The starting design was a 74-residue helical minibinder set against an RlpA-like double-psi beta-barrel domain-containing protein from Armillaria. The structures and outcomes described here are predictions from a structural model, likely but not verified by experiment.

Target: MVSLKHYALSVALLSAVMINAFTGPSTFYTPYGFVPGACGVIAESDGVSLSISLYDSSAHCGESIQVQYNGRTITVKVADECTSCAANGIELAADAFQQLDSLNKGIIPVTWNYV

Starting design: MDELFERLYEVTRDYVERAEGADPEEVMLIANQFIRHLVGPEYAELRRRLEAALRARDYDAFRRAMDEALAREQ

The binder met the target mainly through its first two helices. L4, in the opening loop, rested against target T30 and A94. Along helix 1, R7, L8 and V11 touched target L103, F28 and N104, respectively, and Y15 hydrogen-bonded to the backbone of target K105. On helix 2, E26, L29 and I30 gathered around target I107, while Q33, R36 and H37 made polar contacts with target T27, E81, E91 and T30. Edited positions below always belong to the binder.

The first variant combined E26K, L29R and H37N in helix 2. E26 and L29 had touched target I107, L29 also reached T27 and C85, and H37 lay against target Y29 and T30. Predicted affinity fell sharply, and the binder could no longer be placed reliably. Arginine probably suited the largely nonpolar surroundings of L29 poorly, though any of the edits could have contributed.

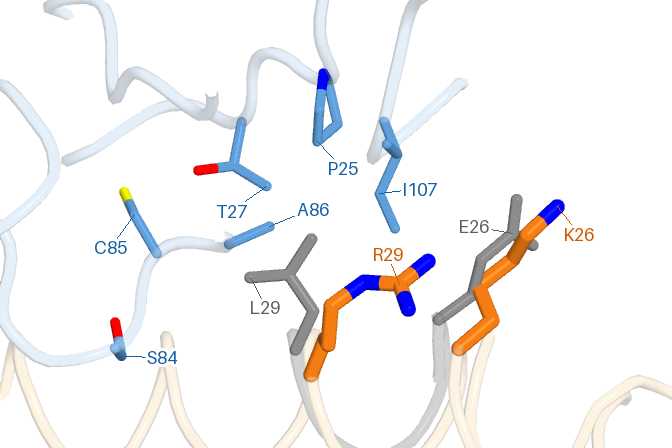
L29R and E26K overlaid on the earlier pose near target T27, C85 and I107, with old side chains gray, new ones orange and target residues blue. Dashes in these pictures mark polar contacts in a single prediction; the discussion ignores those that don't recur across predictions.

Y15T changed the helix 1 tyrosine that bonded to the backbone of target K105 and leaned on I107. Computed binding went far down, with no dependable pose. Threonine also has a hydroxyl, but is probably too short to reach that backbone or cover I107.

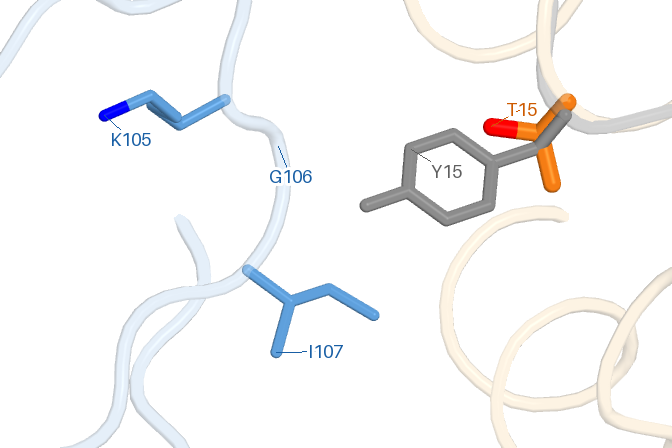
Y15T overlaid on the earlier pose beside target K105, G106 and I107.

Next came V11L, G40F and E73Q. Only V11 had a steady contact, with target N104. The result was a large decrease in predicted affinity and an uncertain pose. Leucine may have crowded a snug site, or the loss of a flexible loop glycine may have strained the binder.

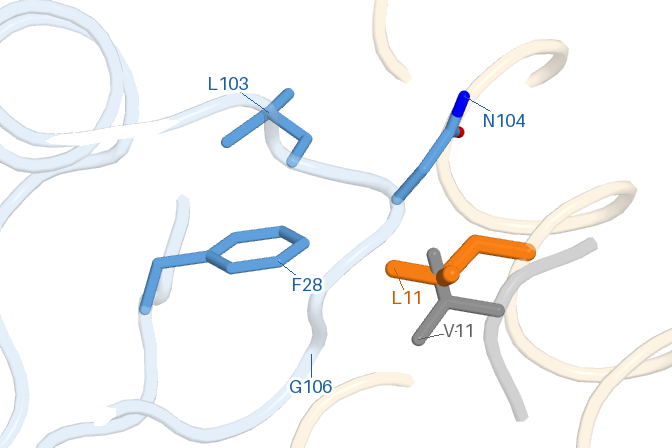
V11L among target F28, L103, N104 and G106.

L4I, Y15D and L29V altered the residues touching target T30 and A94, K105 and I107, and T27, C85 and I107, respectively. Predicted affinity dropped steeply, leaving no trustworthy placement. As with threonine, a short residue at position 15 could have been enough to cause this.

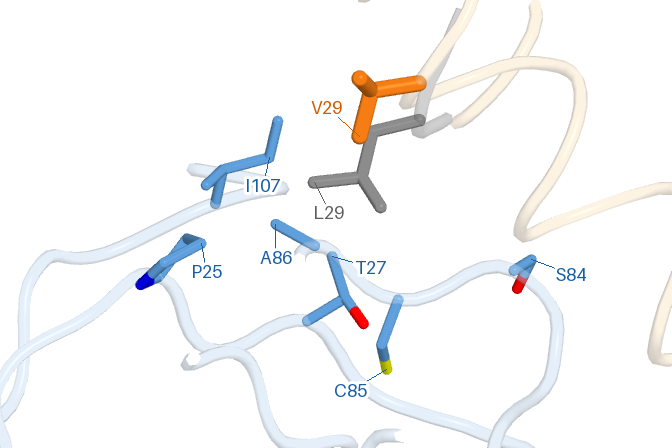
L29V overlaid on the earlier pose near target T27, C85 and I107.

Another variant carried A19R, Q33H and R36Q. A19 had no regular partner, Q33 hydrogen-bonded to target T27, and R36 formed a salt bridge with target E91 and bonded to the E81 backbone. Computed binding went down heavily, and the pose was unresolved. Disturbing neighboring polar contacts together may have been responsible.

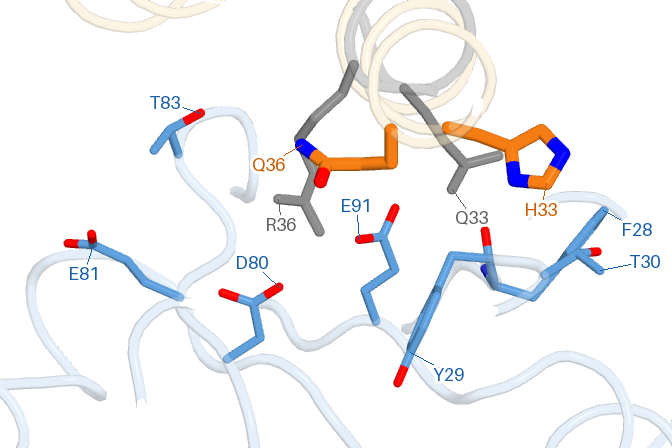
Q33H and R36Q near target F28, D80, E81 and E91.

L4Y, R7Q and E73M followed. L4 had touched target T30 and A94, R7 touched target L103, and E73 in helix 4 had no steady contact. Predicted affinity increased, and this became the best design so far. Y4 kept the leucine's partners, added target P31, D95 and L103, and hydrogen-bonded to D95 and Q98. Q7 still touched L103, and M73 stayed off the interface. A ring tipped with a hydroxyl seems well matched to this partly polar patch, although the tyrosine was not tested alone.

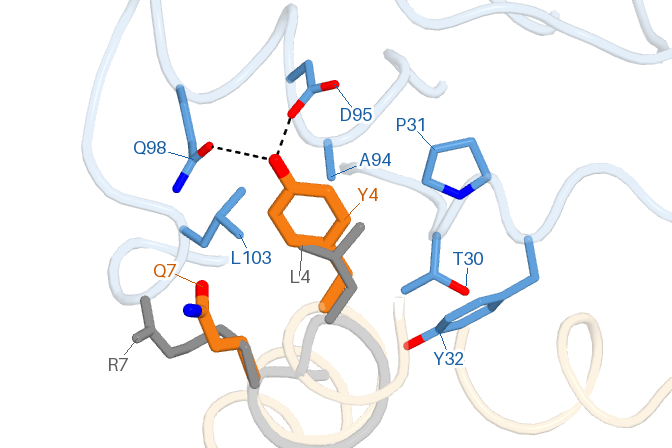
L4Y and R7Q with target T30, A94, D95, Q98 and L103.

On that design, M1Q, E26K and H37E replaced residues touching target Y32, I107, and Y29 and T30, respectively. A steep fall in predicted affinity came with the loss of a reliable pose. Glutamate at position 37 would add negative charge near an acidic part of the target, but the edits could not be separated.

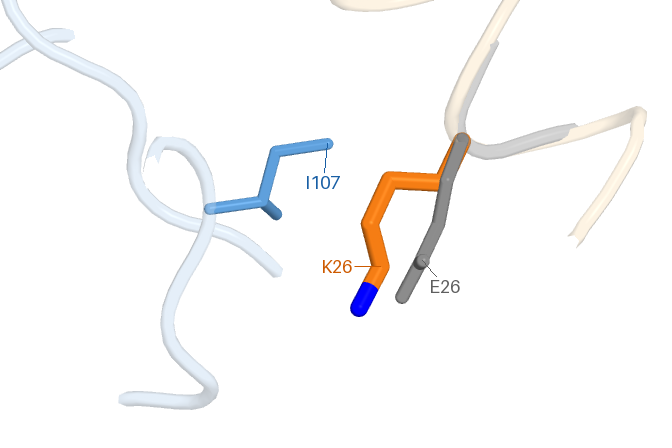
E26K overlaid on the earlier pose beside target I107.

M1L, Y4Q and R36I changed the contact with target Y32, the tyrosine bonded to target D95 and Q98, and an arginine now bridging to target D80 and E91. Computed binding stayed about level, and the edits were not kept. Q4 preserved the hydrogen bonds to D95 and Q98 and added one to T30. L1 let go of Y32, I36 only grazed target S84, and binder H37 lost its side-chain packing against T30. Glutamine could apparently do much of the tyrosine's polar work, and the salt bridges seemed dispensable in this combination.

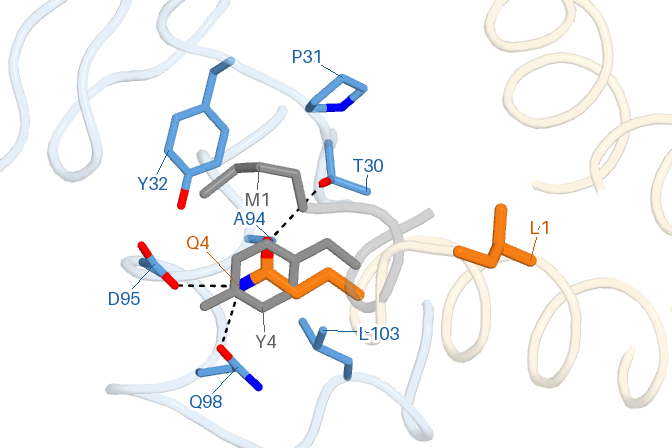
Y4Q and M1L near target T30, Y32, D95 and Q98.

Q7N, E26M and I30L came next. Q7 had touched target L103, E26 target I107, and I30 both G106 and I107. Predicted affinity decreased greatly, with no convincing pose. The shorter asparagine or the differently branched leucine may have fitted badly, but there were no contacts to show which edit mattered.

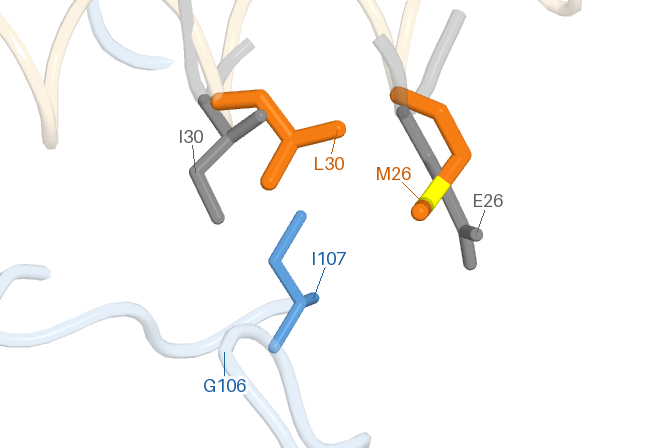
I30L and E26M beside target G106 and I107.

Y4K, I30V and N32Q changed the tyrosine at target D95 and Q98, the isoleucine over target G106 and I107, and an asparagine that brushed target S84. Computed binding went down. K4 formed a salt bridge with D95 but lost P31, Q98 and L103, V30 no longer reached G106, and Q32 still only brushed S84. Binder L29 and H37 also lost packing against target C85 and T30. The new charge pair probably could not make up for the reduced coverage.

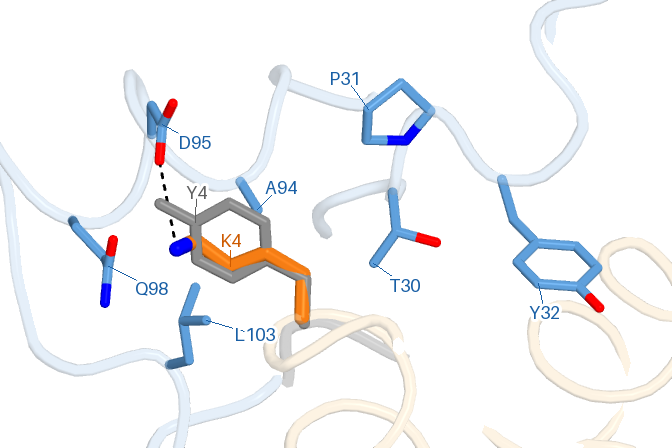
Y4K among target T30, A94, D95, Q98 and L103.

The next edits were F5Y, Q33E and L70W. F5 had grazed target T30, Q33 bonded to target T27 and the F28 backbone, and L70 had no steady partner. Predicted affinity rose, making this the best design so far. Y5 settled against T30, while W70 remained off the interface. E33 kept the T27 bond, lost the one to F28, and lay against target E91 despite their like charges. Closer packing at position 5 may have helped, but the contacts do not fully explain the gain.

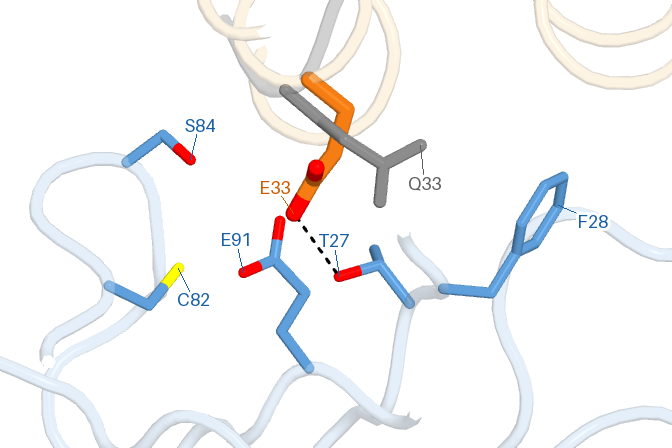
Q33E near target T27, F28, S84 and E91.

L29A, made on this new design, trimmed the leucine touching target P25, C85 and I107. Predicted affinity fell a long way, and the binder had no secure placement. A methyl group presumably left this hydrophobic site unfilled.

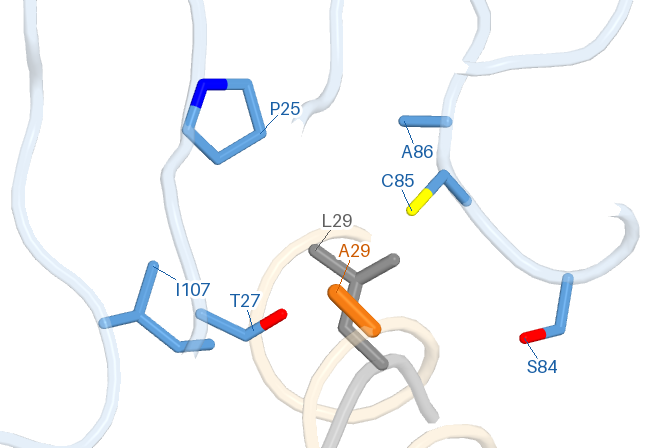
L29A with target P25, T27, C85 and I107.

Y4F and L8I removed the hydroxyl bonded to target D95 and Q98 and reshaped the residue against target F28. Computed binding went down sharply. F4 retained most of the packing but made neither hydrogen bond. I8 still touched F28, though binder V11 lost its own contact there and binder V39 picked up target Y32. The missing bonds and a poorer fit around F28 may both have counted.

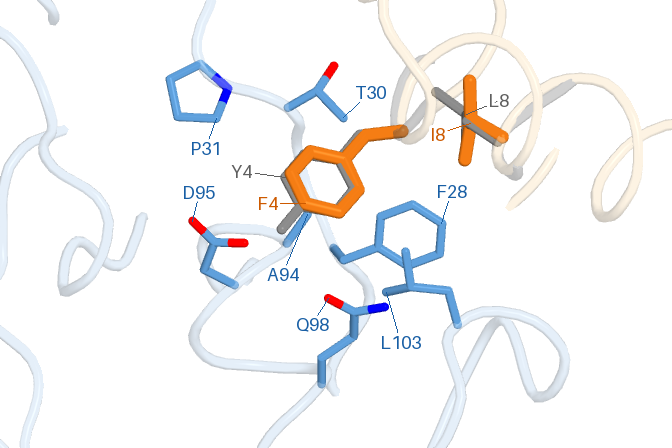
Y4F and L8I near target F28, T30, D95 and Q98.

Y4F was then combined with E33H and R36Q. Besides the tyrosine's contacts, these involved the E33 bond to target T27 and the R36 salt bridges to target D80 and E91. Predicted affinity decreased. F4 shifted to target F28, Y29 and T30, away from D95 and Q98. H33 bonded to E91 and the F28 backbone, Q36 touched target S84, and binder H37 traded its T30 backbone bond for one to E91. These new bonds apparently did not offset the contacts lost.

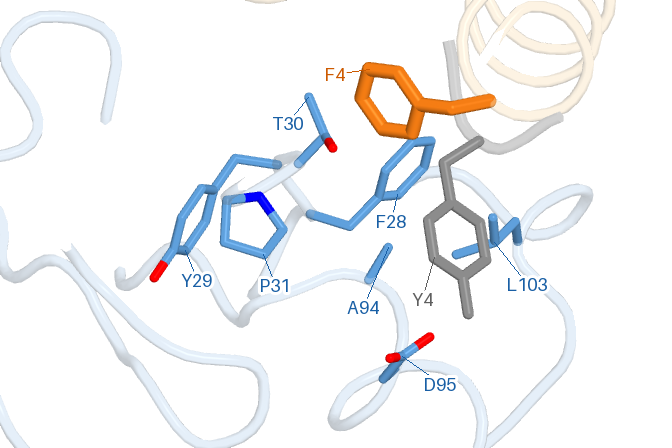
Y4F with target F28, Y29, T30 and D95.

A further variant joined Y4F to V11L and E26K. Y4 had bonded to target D95 and Q98, V11 now sat among target F28, N104 and G106, and E26 touched target I107. Down went computed binding, by a wide margin, and no pose could be trusted. Each edit had already appeared in a variant that did poorly, so none could be singled out.

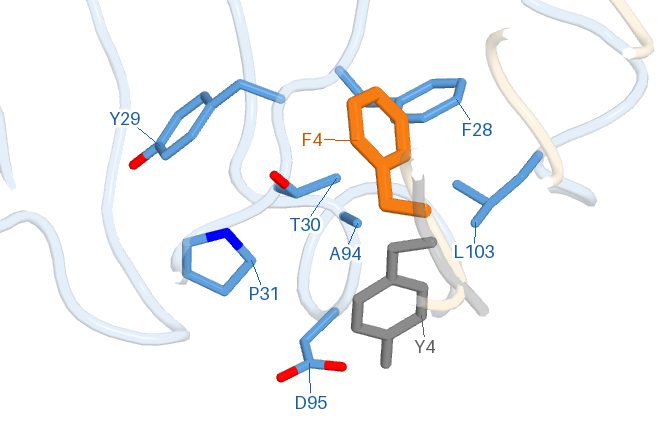
Y4F overlaid on the earlier pose near target T30, A94, D95 and L103.

L8H, E26K and L29F changed the contacts with target F28, with I107, and with P25, C85 and I107, respectively. Predicted affinity fell drastically, and the placement was again uncertain. Histidine may have been too polar for F28, or phenylalanine too bulky for the leucine's site.

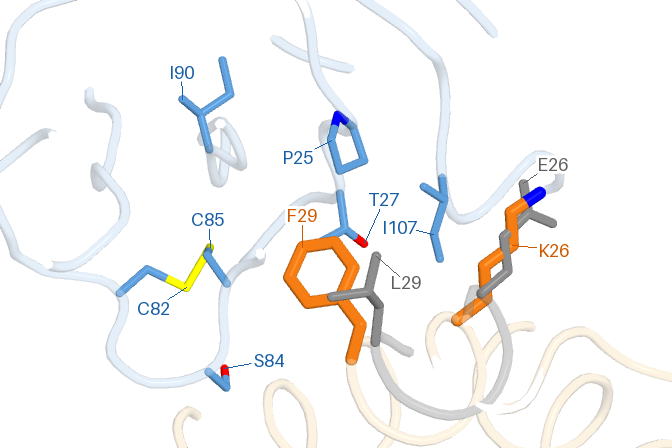
L29F and E26K near target P25, C85 and I107.

I30M alone replaced the helix 2 isoleucine over target G106 and I107. Predicted affinity increased, giving a new best design so far. M30 kept both partners, and binder Y4 gained packing against target Q98. The flexible, unbranched methionine may have let the binder seat more closely, although its own contacts do not explain the improvement.

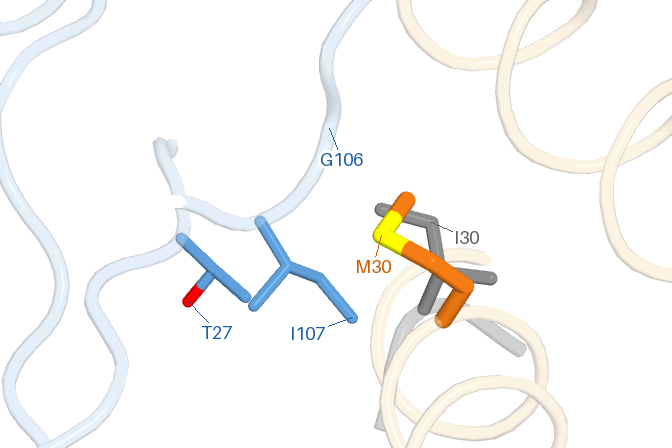
I30M beside target T27, G106 and I107.

D2E and A22L, added to that design, changed loop residues with no steady target contacts. Computed binding went up, and both edits were kept. L22 still had no regular partner, and E2 came close to target D95, an unpromising pairing of like charges. Binder Y4 gained a backbone hydrogen bond to target T30, so the benefit may have come indirectly from a shift in the opening loop.

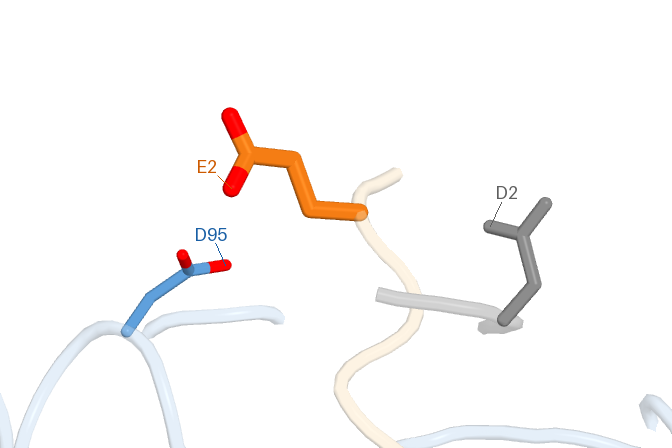
D2E near target D95, with the earlier binder overlaid on the new pose.

This was the best design overall, carrying D2E, L4Y, F5Y, R7Q, A22L, I30M, Q33E, L70W and E73M. Its interface was modelled with confidence, and its predicted affinity was far above that of the start.

Final design: MEEYYEQLYEVTRDYVERAEGLDPEEVMLMANEFIRHLVGPEYAELRRRLEAALRARDYDAFRRAMDEAWARMQ

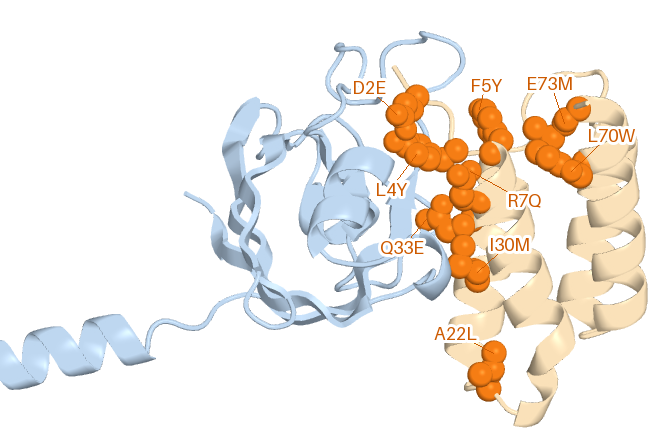
The final complex, with the target pale blue, the binder pale orange and side chains that differ from the start as orange spheres.

The predictions favored a binder that covered the target's nonpolar surfaces and anchored them with well-placed hydrogen bonds. Around target I107, the clearest preferences were a long aromatic donor at binder position 15, reaching the K105 backbone, leucine at 29, and methionine over isoleucine at 30. Shortening Y15 or L29 alone was enough to lose the modelled pose. At target D95 and Q98, binder position 4 did best with a side chain that both packed and hydrogen-bonded: tyrosine, or possibly glutamine, rather than phenylalanine or lysine.

On less direct evidence, the predictions favored keeping L8 and V11 against target F28, a hydrogen-bonding residue at 33 for target T27, and H37 at the T30 backbone. The R36 salt bridge to target E91 appeared more negotiable. Changes to avoid included lysine at 26, leucine at 11, and charged or bulkier residues at 29, though these were only ever tried alongside other edits.